# Shaping a helical minibinder against a LytTR family regulator

The target is a LytTR family transcriptional regulator from Spirosoma validum, possibly a single domain of it: MDTINLPGFSRPILLNDILWLKGEATYTRIYYKDGSYAMVTKPLNYFDQYVVFIRVHRSAIVNSMYVHGIVKDNPRSMKLQLSTGDLIGVSRVYHQLISDMFSSK

The starting binder is an 87-residue miniprotein: MSKEEREEAIKLYKLYINTYAKLAKYYKKVVAQLKAEIAEEKKKKGKKGSKKKIKRLKEKLRMEKRKKKKAKELYKKYKKKLKEALQ

Here is the predicted structure of the unmutated complex.
């Protein structure tokens, strides 16, 4: 099972435990599947190296294994629904890539 | 492994196979977009800011190519694991 070593953590973090990542200035907030979170002193772009983590917003990376589907409130708005029910906004620059990957059609 | 552990592993392998197949296609498109972006930036020949942007885009392109390759490798890996678990 794939893991990641991060500053401030005494043990490696399982990539499969991570639901999504939020960029907050020079820190990243790691959201876990269980609803908890942790802060790490790495910028969000540090996580771009991991295959399962896809960028959907300037400040958001999601774990592609936990994407349930796409939700559109209107033609200009797209959100990803995660397996937990969380909704993550998708920047317009990513709309076509995300639609191509996760649309049922 | 136990019967229950084998059934859980089979479920996970199927999820991983599906996920990495989608990721390989996703990264193929990202790589194509970066190549096009670099080509467009090269048309701005002679500007220093353009050379710096091209360098950043090429570094990103190298990383996305590695992720594309890794997605394909993981897809093959879990297809093999699924085949073994079903035997």

The site combines a largely nonpolar surface of the target (V51, V52, F53, I54, M65, L97 and M101) with polar neighbours such as D48, Q49, S64 and D100. The binder's first helix runs from the target's M65 to its L97, while the second helix meets D48, Q49 and V51. All structures and binding effects described here are computed, and none has been measured.

## Step 1: Y26L

Y26L is predicted to make the binder much less sticky toward the target. The binder's Y26, on the first helix, lies against the target's I54, L97 and M101. With leucine, no reliable binding arrangement emerges. In this setting, the smaller side chain may leave that nonpolar patch poorly covered.

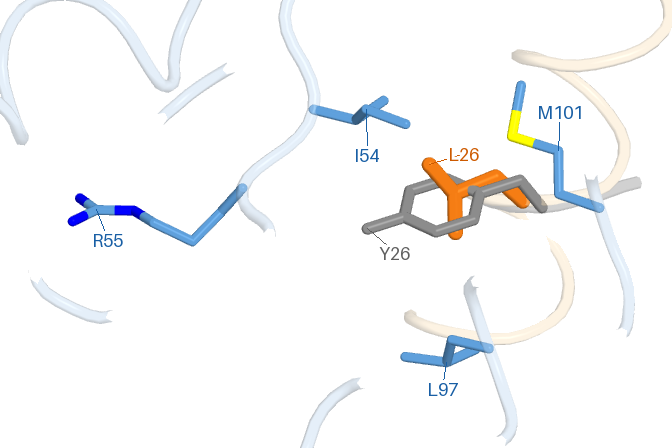
Y26L, laid onto the earlier pose near the target's I54, L97 and M101, with the old side chain gray, the new one orange and target residues blue. In every panel, a dashed line is a polar contact in that particular model; the text goes by what most predictions agree on, which may be fewer bonds.

## Step 2: Y20W

With Y20W, predicted binding deteriorates sharply. The binder's tyrosine rests on the target's M65, whereas the tryptophan meets L97 and the binder sits differently. The larger ring may not suit the original arrangement.

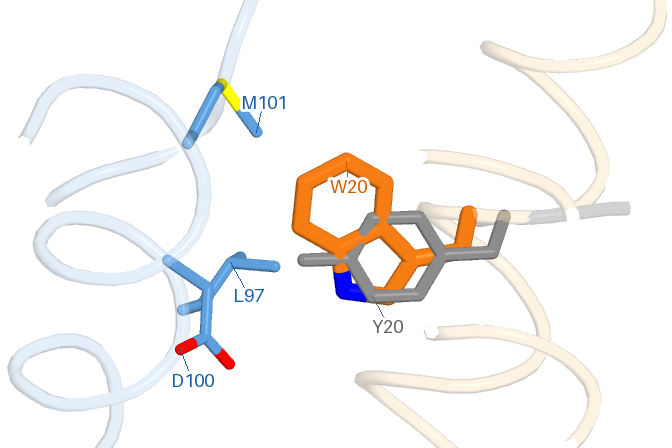
Y20W near the target's L97, D100 and M101, with the old binder laid onto the new pose.

## Step 3: T19L

Carrying T19L, the modelled complex appears less stable than the best design so far. Leucine touches the target's S64 and M65 just as threonine does, but the binder's Y20 loses M65. The added bulk may disturb its neighbour in this sequence.

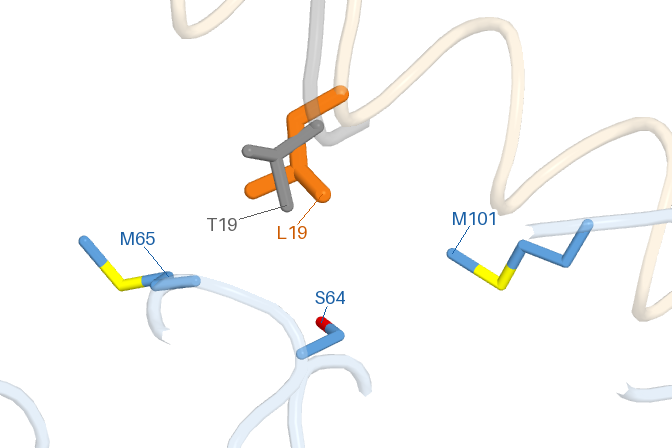
T19L beside the target's S64, M65 and M101.

## Step 4: L23E, Y26M, K29A and K67Y

These edits leave the binder far less sticky in the prediction, with no dependable pose. L23E puts a charge where leucine meets the target's M101, and K29A removes the salt bridge to the target's D100. Either could be costly, but the other edits also alter contact residues.

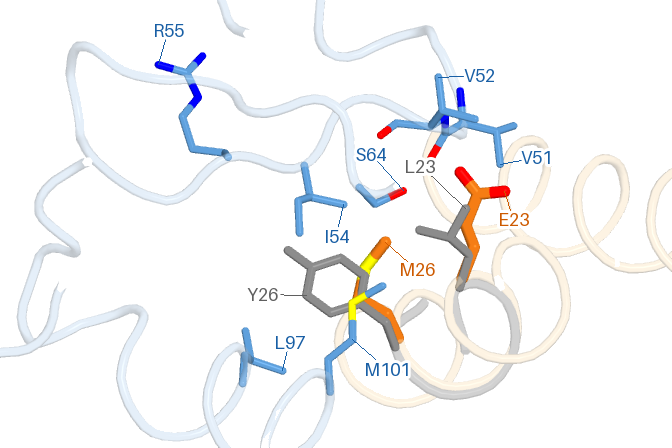
Y26M and L23E, laid onto the earlier pose near the target's I54, L97 and M101.

## Step 5: V30I

With V30I, predicted binding is essentially unchanged. Valine and isoleucine on the first helix both lean on the target's L97, and the extra carbon seems to add little. The edit is not kept.

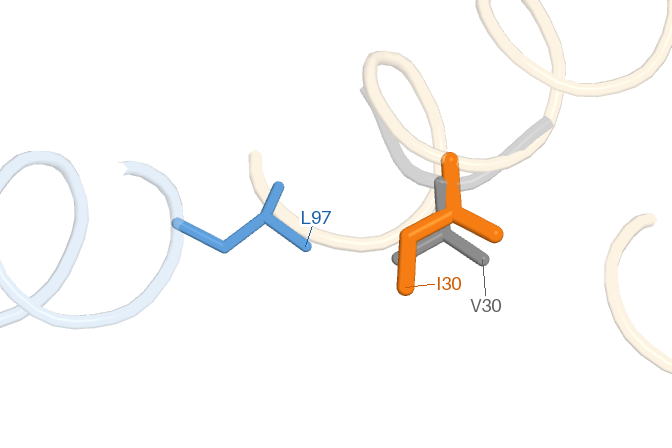
V30I beside the target's L97.

## Step 6: A71G

Carrying A71G, the computed complex appears about as stable as the best design so far. Either residue, on the second helix, only grazes the target's V51, which may explain the tolerance. The binder's Y20 loses the target's M65 here too, so that loss alone is unlikely to explain step 3. Alanine stays.

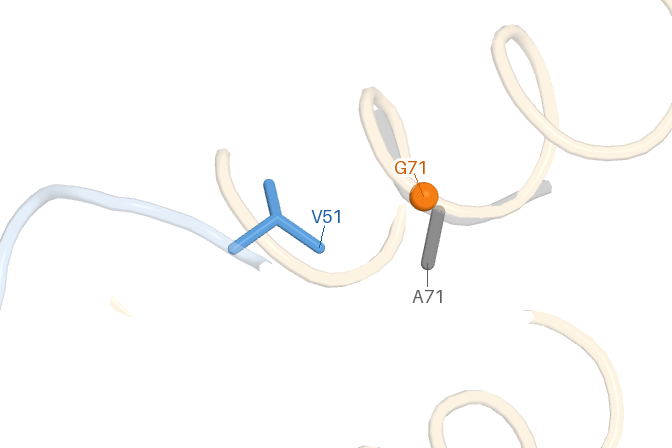
A71G beside the target's V51.

## Step 7: Y20I, Y27I, V30K and K70M

This combination is expected to make the binder much less sticky, and its placement becomes uncertain. Y27I removes the hydroxyl that can hydrogen-bond to the backbone of the target's V51, while V30K brings a charge toward the target's L97. Both are plausible causes, though neither is isolated.

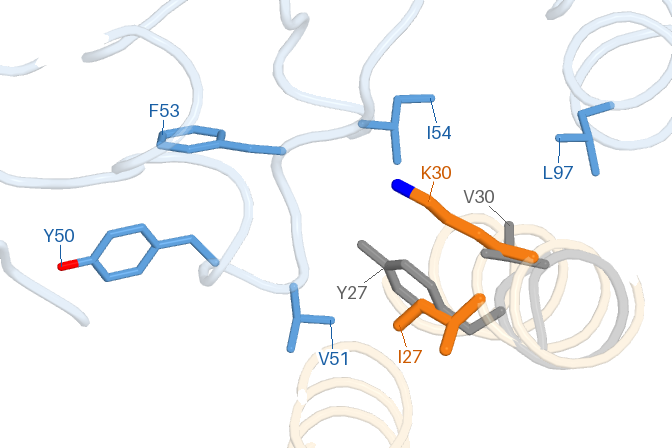
Y27I and V30K, laid onto the earlier pose near the target's V51, F53 and L97.

## Step 8: L15F, K22V, L23T and K67V

Predicted binding falls steeply with these edits, and no convincing pose remains. The binder's K22 and L23, both in contact with the target's M101, become shorter. Valine at 67 also cannot replace lysine's hydrogen bond to the backbone of the target's D48.

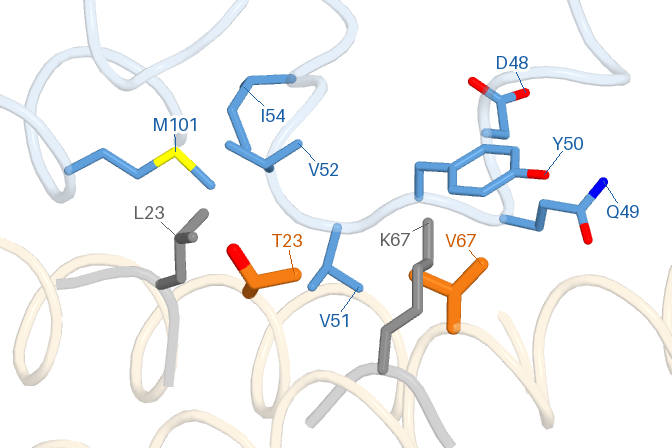
K67V and L23T near the target's D48, Q49, V51 and M101.

## Step 9: Y16N, Y20F, Q33L and M63L

With this set, the modelled complex appears roughly as stable as the best design so far. The binder's residue 16 loses its hydrogen bond to the target's N16 and scarcely reaches M65, which the binder's L15 now covers. Phenylalanine at 20 meets the target's V52, the new leucines keep their predecessors' partners, and the binder's K67 slips off Q49. Gains and losses may cancel, and the set is dropped.

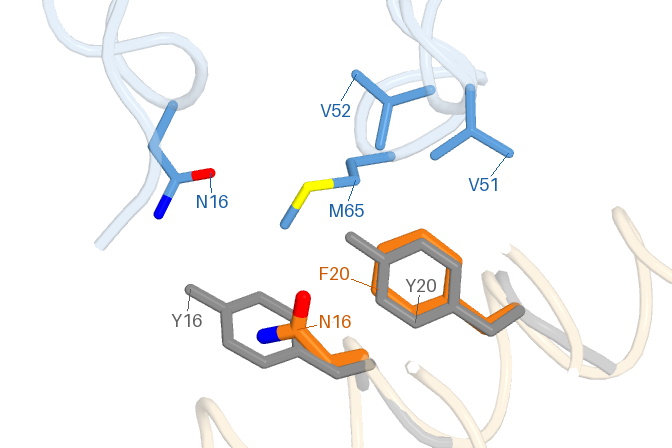
Y20F and Y16N near the target's N16, V52 and M65.

## Step 10: L15S, Y27I, M63N and K70I

The binder is predicted to be far less sticky with these edits. Its new N63 hydrogen-bonds to the backbone of the target's D48, and its I70 settles against V51. However, its S15 and I27 make no lasting contact, and its T19 leaves the target's S64. The new interactions seem a poor exchange for those lost, notably tyrosine's hold on V51.

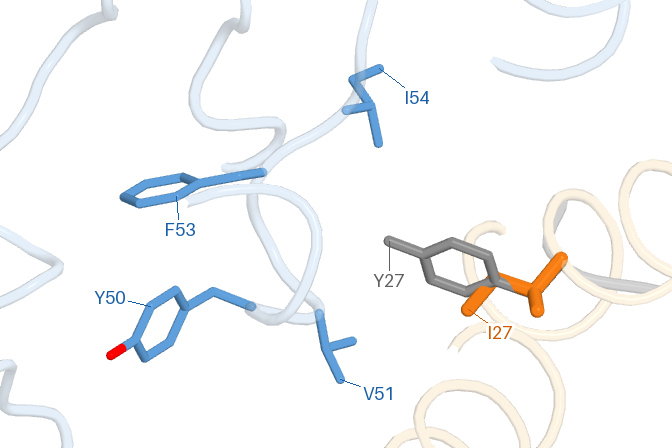
Y27I near the target's Y50, V51, F53 and I54.

## Step 11: L23V, Q33K, K67R and K70F

Computed binding deteriorates greatly, leaving no trustworthy pose. L23V shortens a side chain that meets the target's M101, and Q33K places a charge by the target's L97. K67R preserves charge but changes hydrogen-bonding geometry. The individual effects cannot be separated.

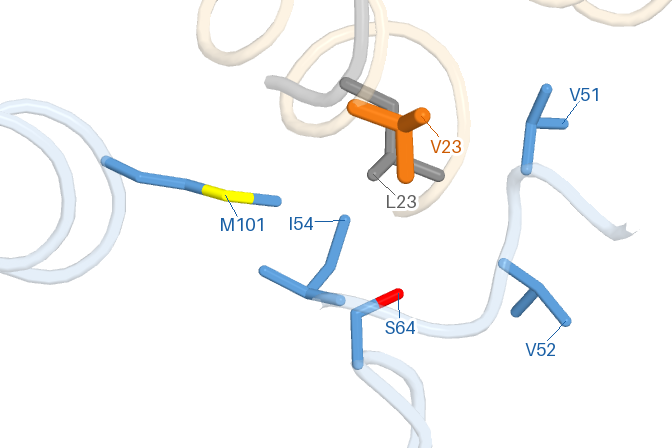
L23V near the target's V51, V52, I54 and M101.

## Step 12: T19I, K22E, Y26A and K67S

Carrying these edits, the predicted complex appears much less stable than the best design so far, and its geometry is unresolved. Alanine at 26 offers little to the target's I54, L97 and M101, and serine at 67 is probably too short to reach the target's D48 backbone.

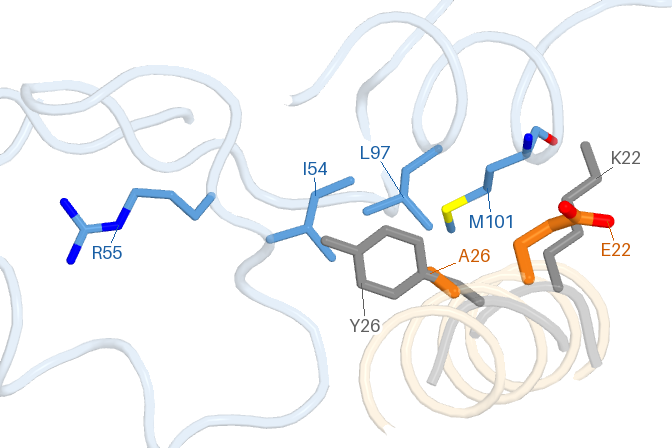
Y26A and K22E, laid onto the earlier pose near the target's I54, L97 and M101.

## Step 13: Y20W, Y26T, Y27V and K29V

These edits render the modelled binder far less sticky, with no settled placement. Y20W is already unfavourable alone. The others trade the binder's Y26, Y27 and K29 for short, beta-branched residues, which have less reach and generally suit helices less well.

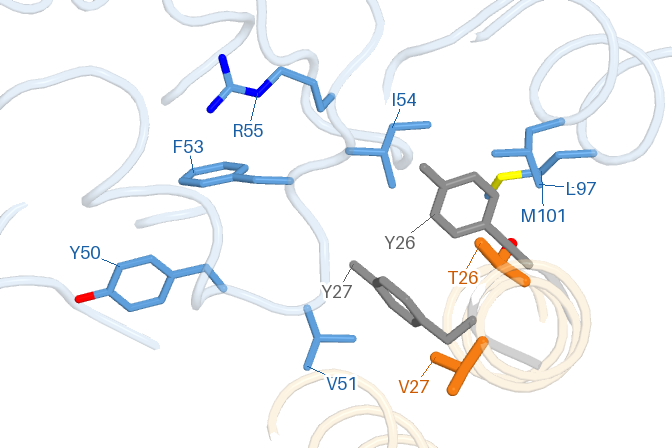
Y26T and Y27V, laid onto the earlier pose near the target's V51, I54, L97 and M101.

## Step 14: L15A, Y26R, K67Y and A71I

Predicted binding is much weaker with this group, and no credible pose forms. Arginine at 26 would bring a positive charge to the nonpolar patch near the target's R55. That may contribute, as may the loss of the binder's K67.

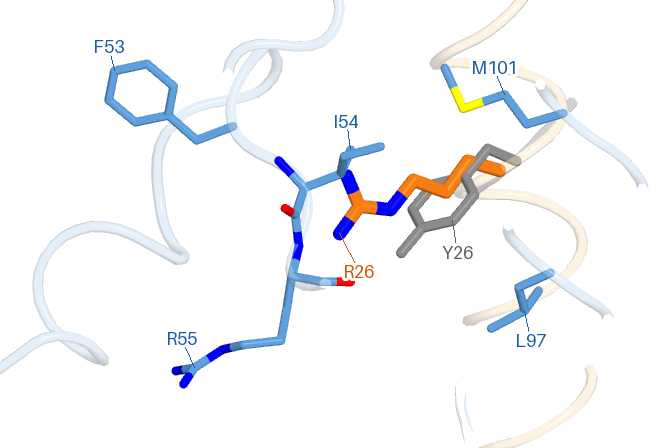
Y26R, laid onto the earlier pose near the target's I54, R55, L97 and M101.

## Step 15: Y26I

With Y26I, the computed complex appears far less stable than the best design so far. As in step 1, the binder finds no assured position. Isoleucine is nonpolar, but here it apparently cannot replace tyrosine against the target's I54, L97 and M101.

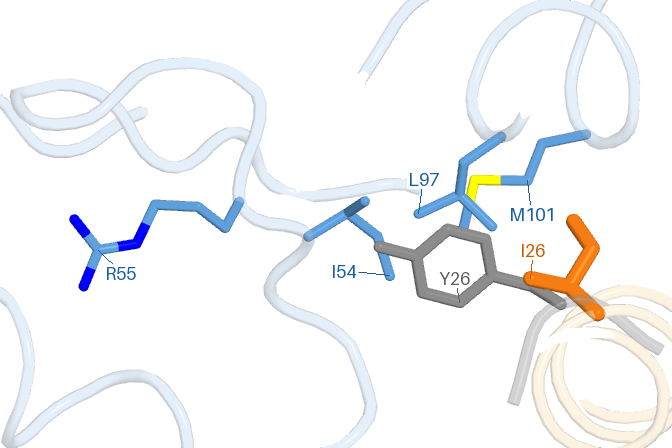
Y26I beside the target's I54, L97 and M101.

## Step 16: L15Y, K22P, K67L and A71I

The prediction makes this variant much less sticky and cannot place it reliably. Proline at 22 lacks a backbone NH and may distort the first helix, while leucine at 67 has no side-chain donor for the target's D48 backbone.

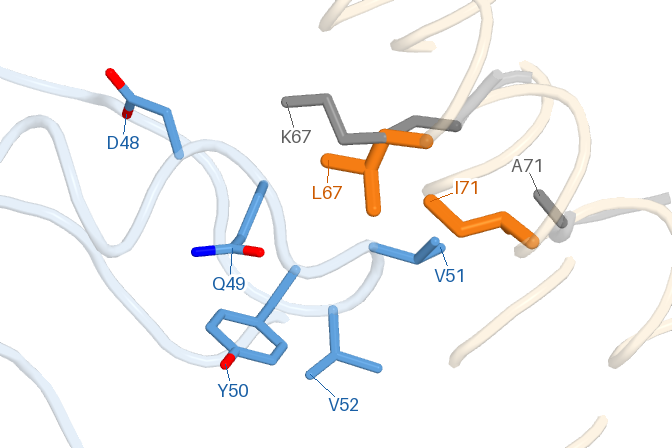
K67L and A71I, laid onto the earlier pose near the target's D48, Q49 and V51.

## Step 17: Q33L

With Q33L, predicted binding improves. Glutamine and leucine on the first helix both touch the target's L97, but leucine offers a wholly nonpolar surface, probably a better match. The other edits in step 9 may have masked this benefit. The variant becomes the best design so far.

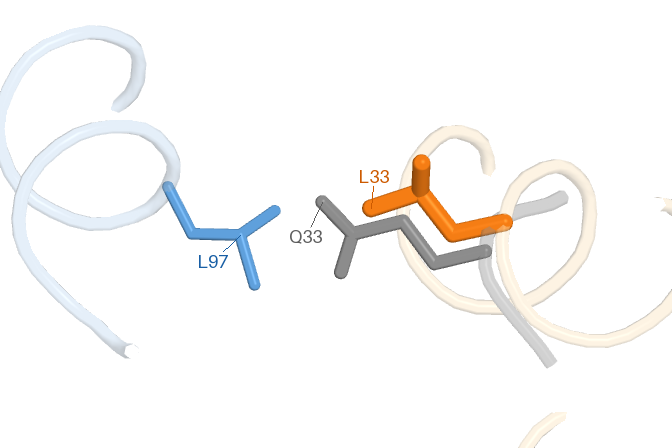
Q33L beside the target's L97.

## Step 18: Y26L

Carrying Y26L on top of Q33L, the modelled complex appears much less stable than the best design so far. Leucine at 26 meets the target's L97 and M101 but misses I54. The binder's L33 leaves L97 and its K29 stops packing against D100, although its K67 gains contact with D48. The first helix seems less well seated.

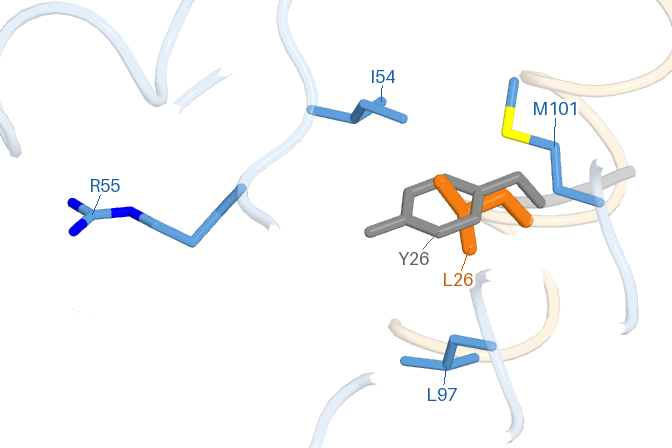
Y26L beside the target's I54, R55, L97 and M101.

## Step 19: Y16N, T19L, Y26L and E59A

Together, these edits are predicted to make the binder stickier, and all are kept. Leucine at 26 now reaches the target's I54 as well as L97 and M101, while leucine at 19 retains S64 and M65. The binder's Y27 and K67 both gain hydrogen bonds to the target's F53 backbone. Its K67 also presses against D48, whereas its K29 loses packing there on the first helix's side, against D100.

The binder's residue 16 gives up the target's N16 and M65, and residue 59 has no persistent contact before or after. Since T19L and Y26L are each unfavourable alone, the combination may let the helices settle differently. No single edit can be credited.

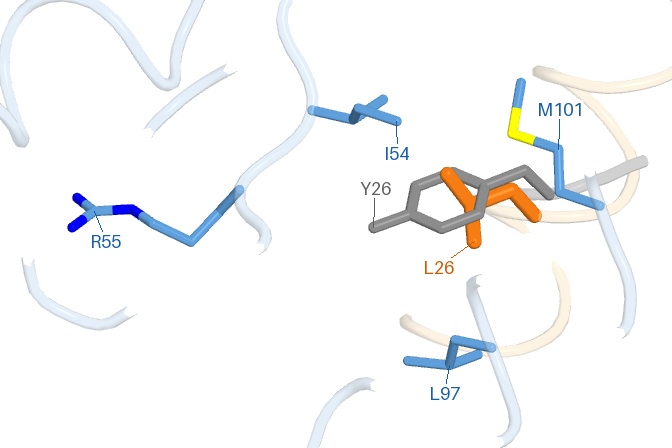
Y26L among the target's I54, R55, L97 and M101.

## What the predictions favor

The best design overall carries Y16N, T19L, Y26L, Q33L and E59A. Its predicted binding is far better than the starting binder's, and its interface is modelled with confidence.

Its sequence is: MSKEEREEAIKLYKLNINLYAKLAKLYKKVVALLKAEIAEEKKKKGKKGSKKKIKRLKAKLRMEKRKKKKAKELYKKYKKKLKEALQ

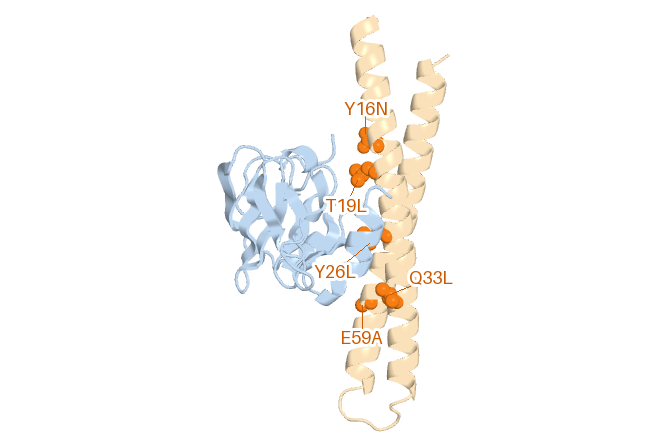
The whole final complex, with the target pale blue, the binder pale orange and side chains that differ from the start as orange spheres.

The predictions favor a nonpolar stripe along the binder's first helix. Its L19 covers the target's S64 and M65, its Y20 and L23 cover V51 and V52, and its L26 spans I54, L97 and M101. Its V30 and L33 also meet L97, with Q33L the only edit that helps alone. Position 26 needs a sizeable hydrophobic side chain, but leucine there, as at 19, is favored only within the final combination.

Polar anchors complete the interface. The binder's Y27 hydrogen-bonds to the target's V51 and F53 backbone, its K67 to the D48 and F53 backbone, and its K29 pairs with D100. Its K22, M63 and K70 add packing against the target's M101, D48 and Q49, and V51, respectively.

The predictions argue against tryptophan at 20, charges within the nonpolar stripe, proline in the helix, and replacing L23, Y27 or K67. Apart from the tryptophan, these cautions rest on grouped edits and are less certain.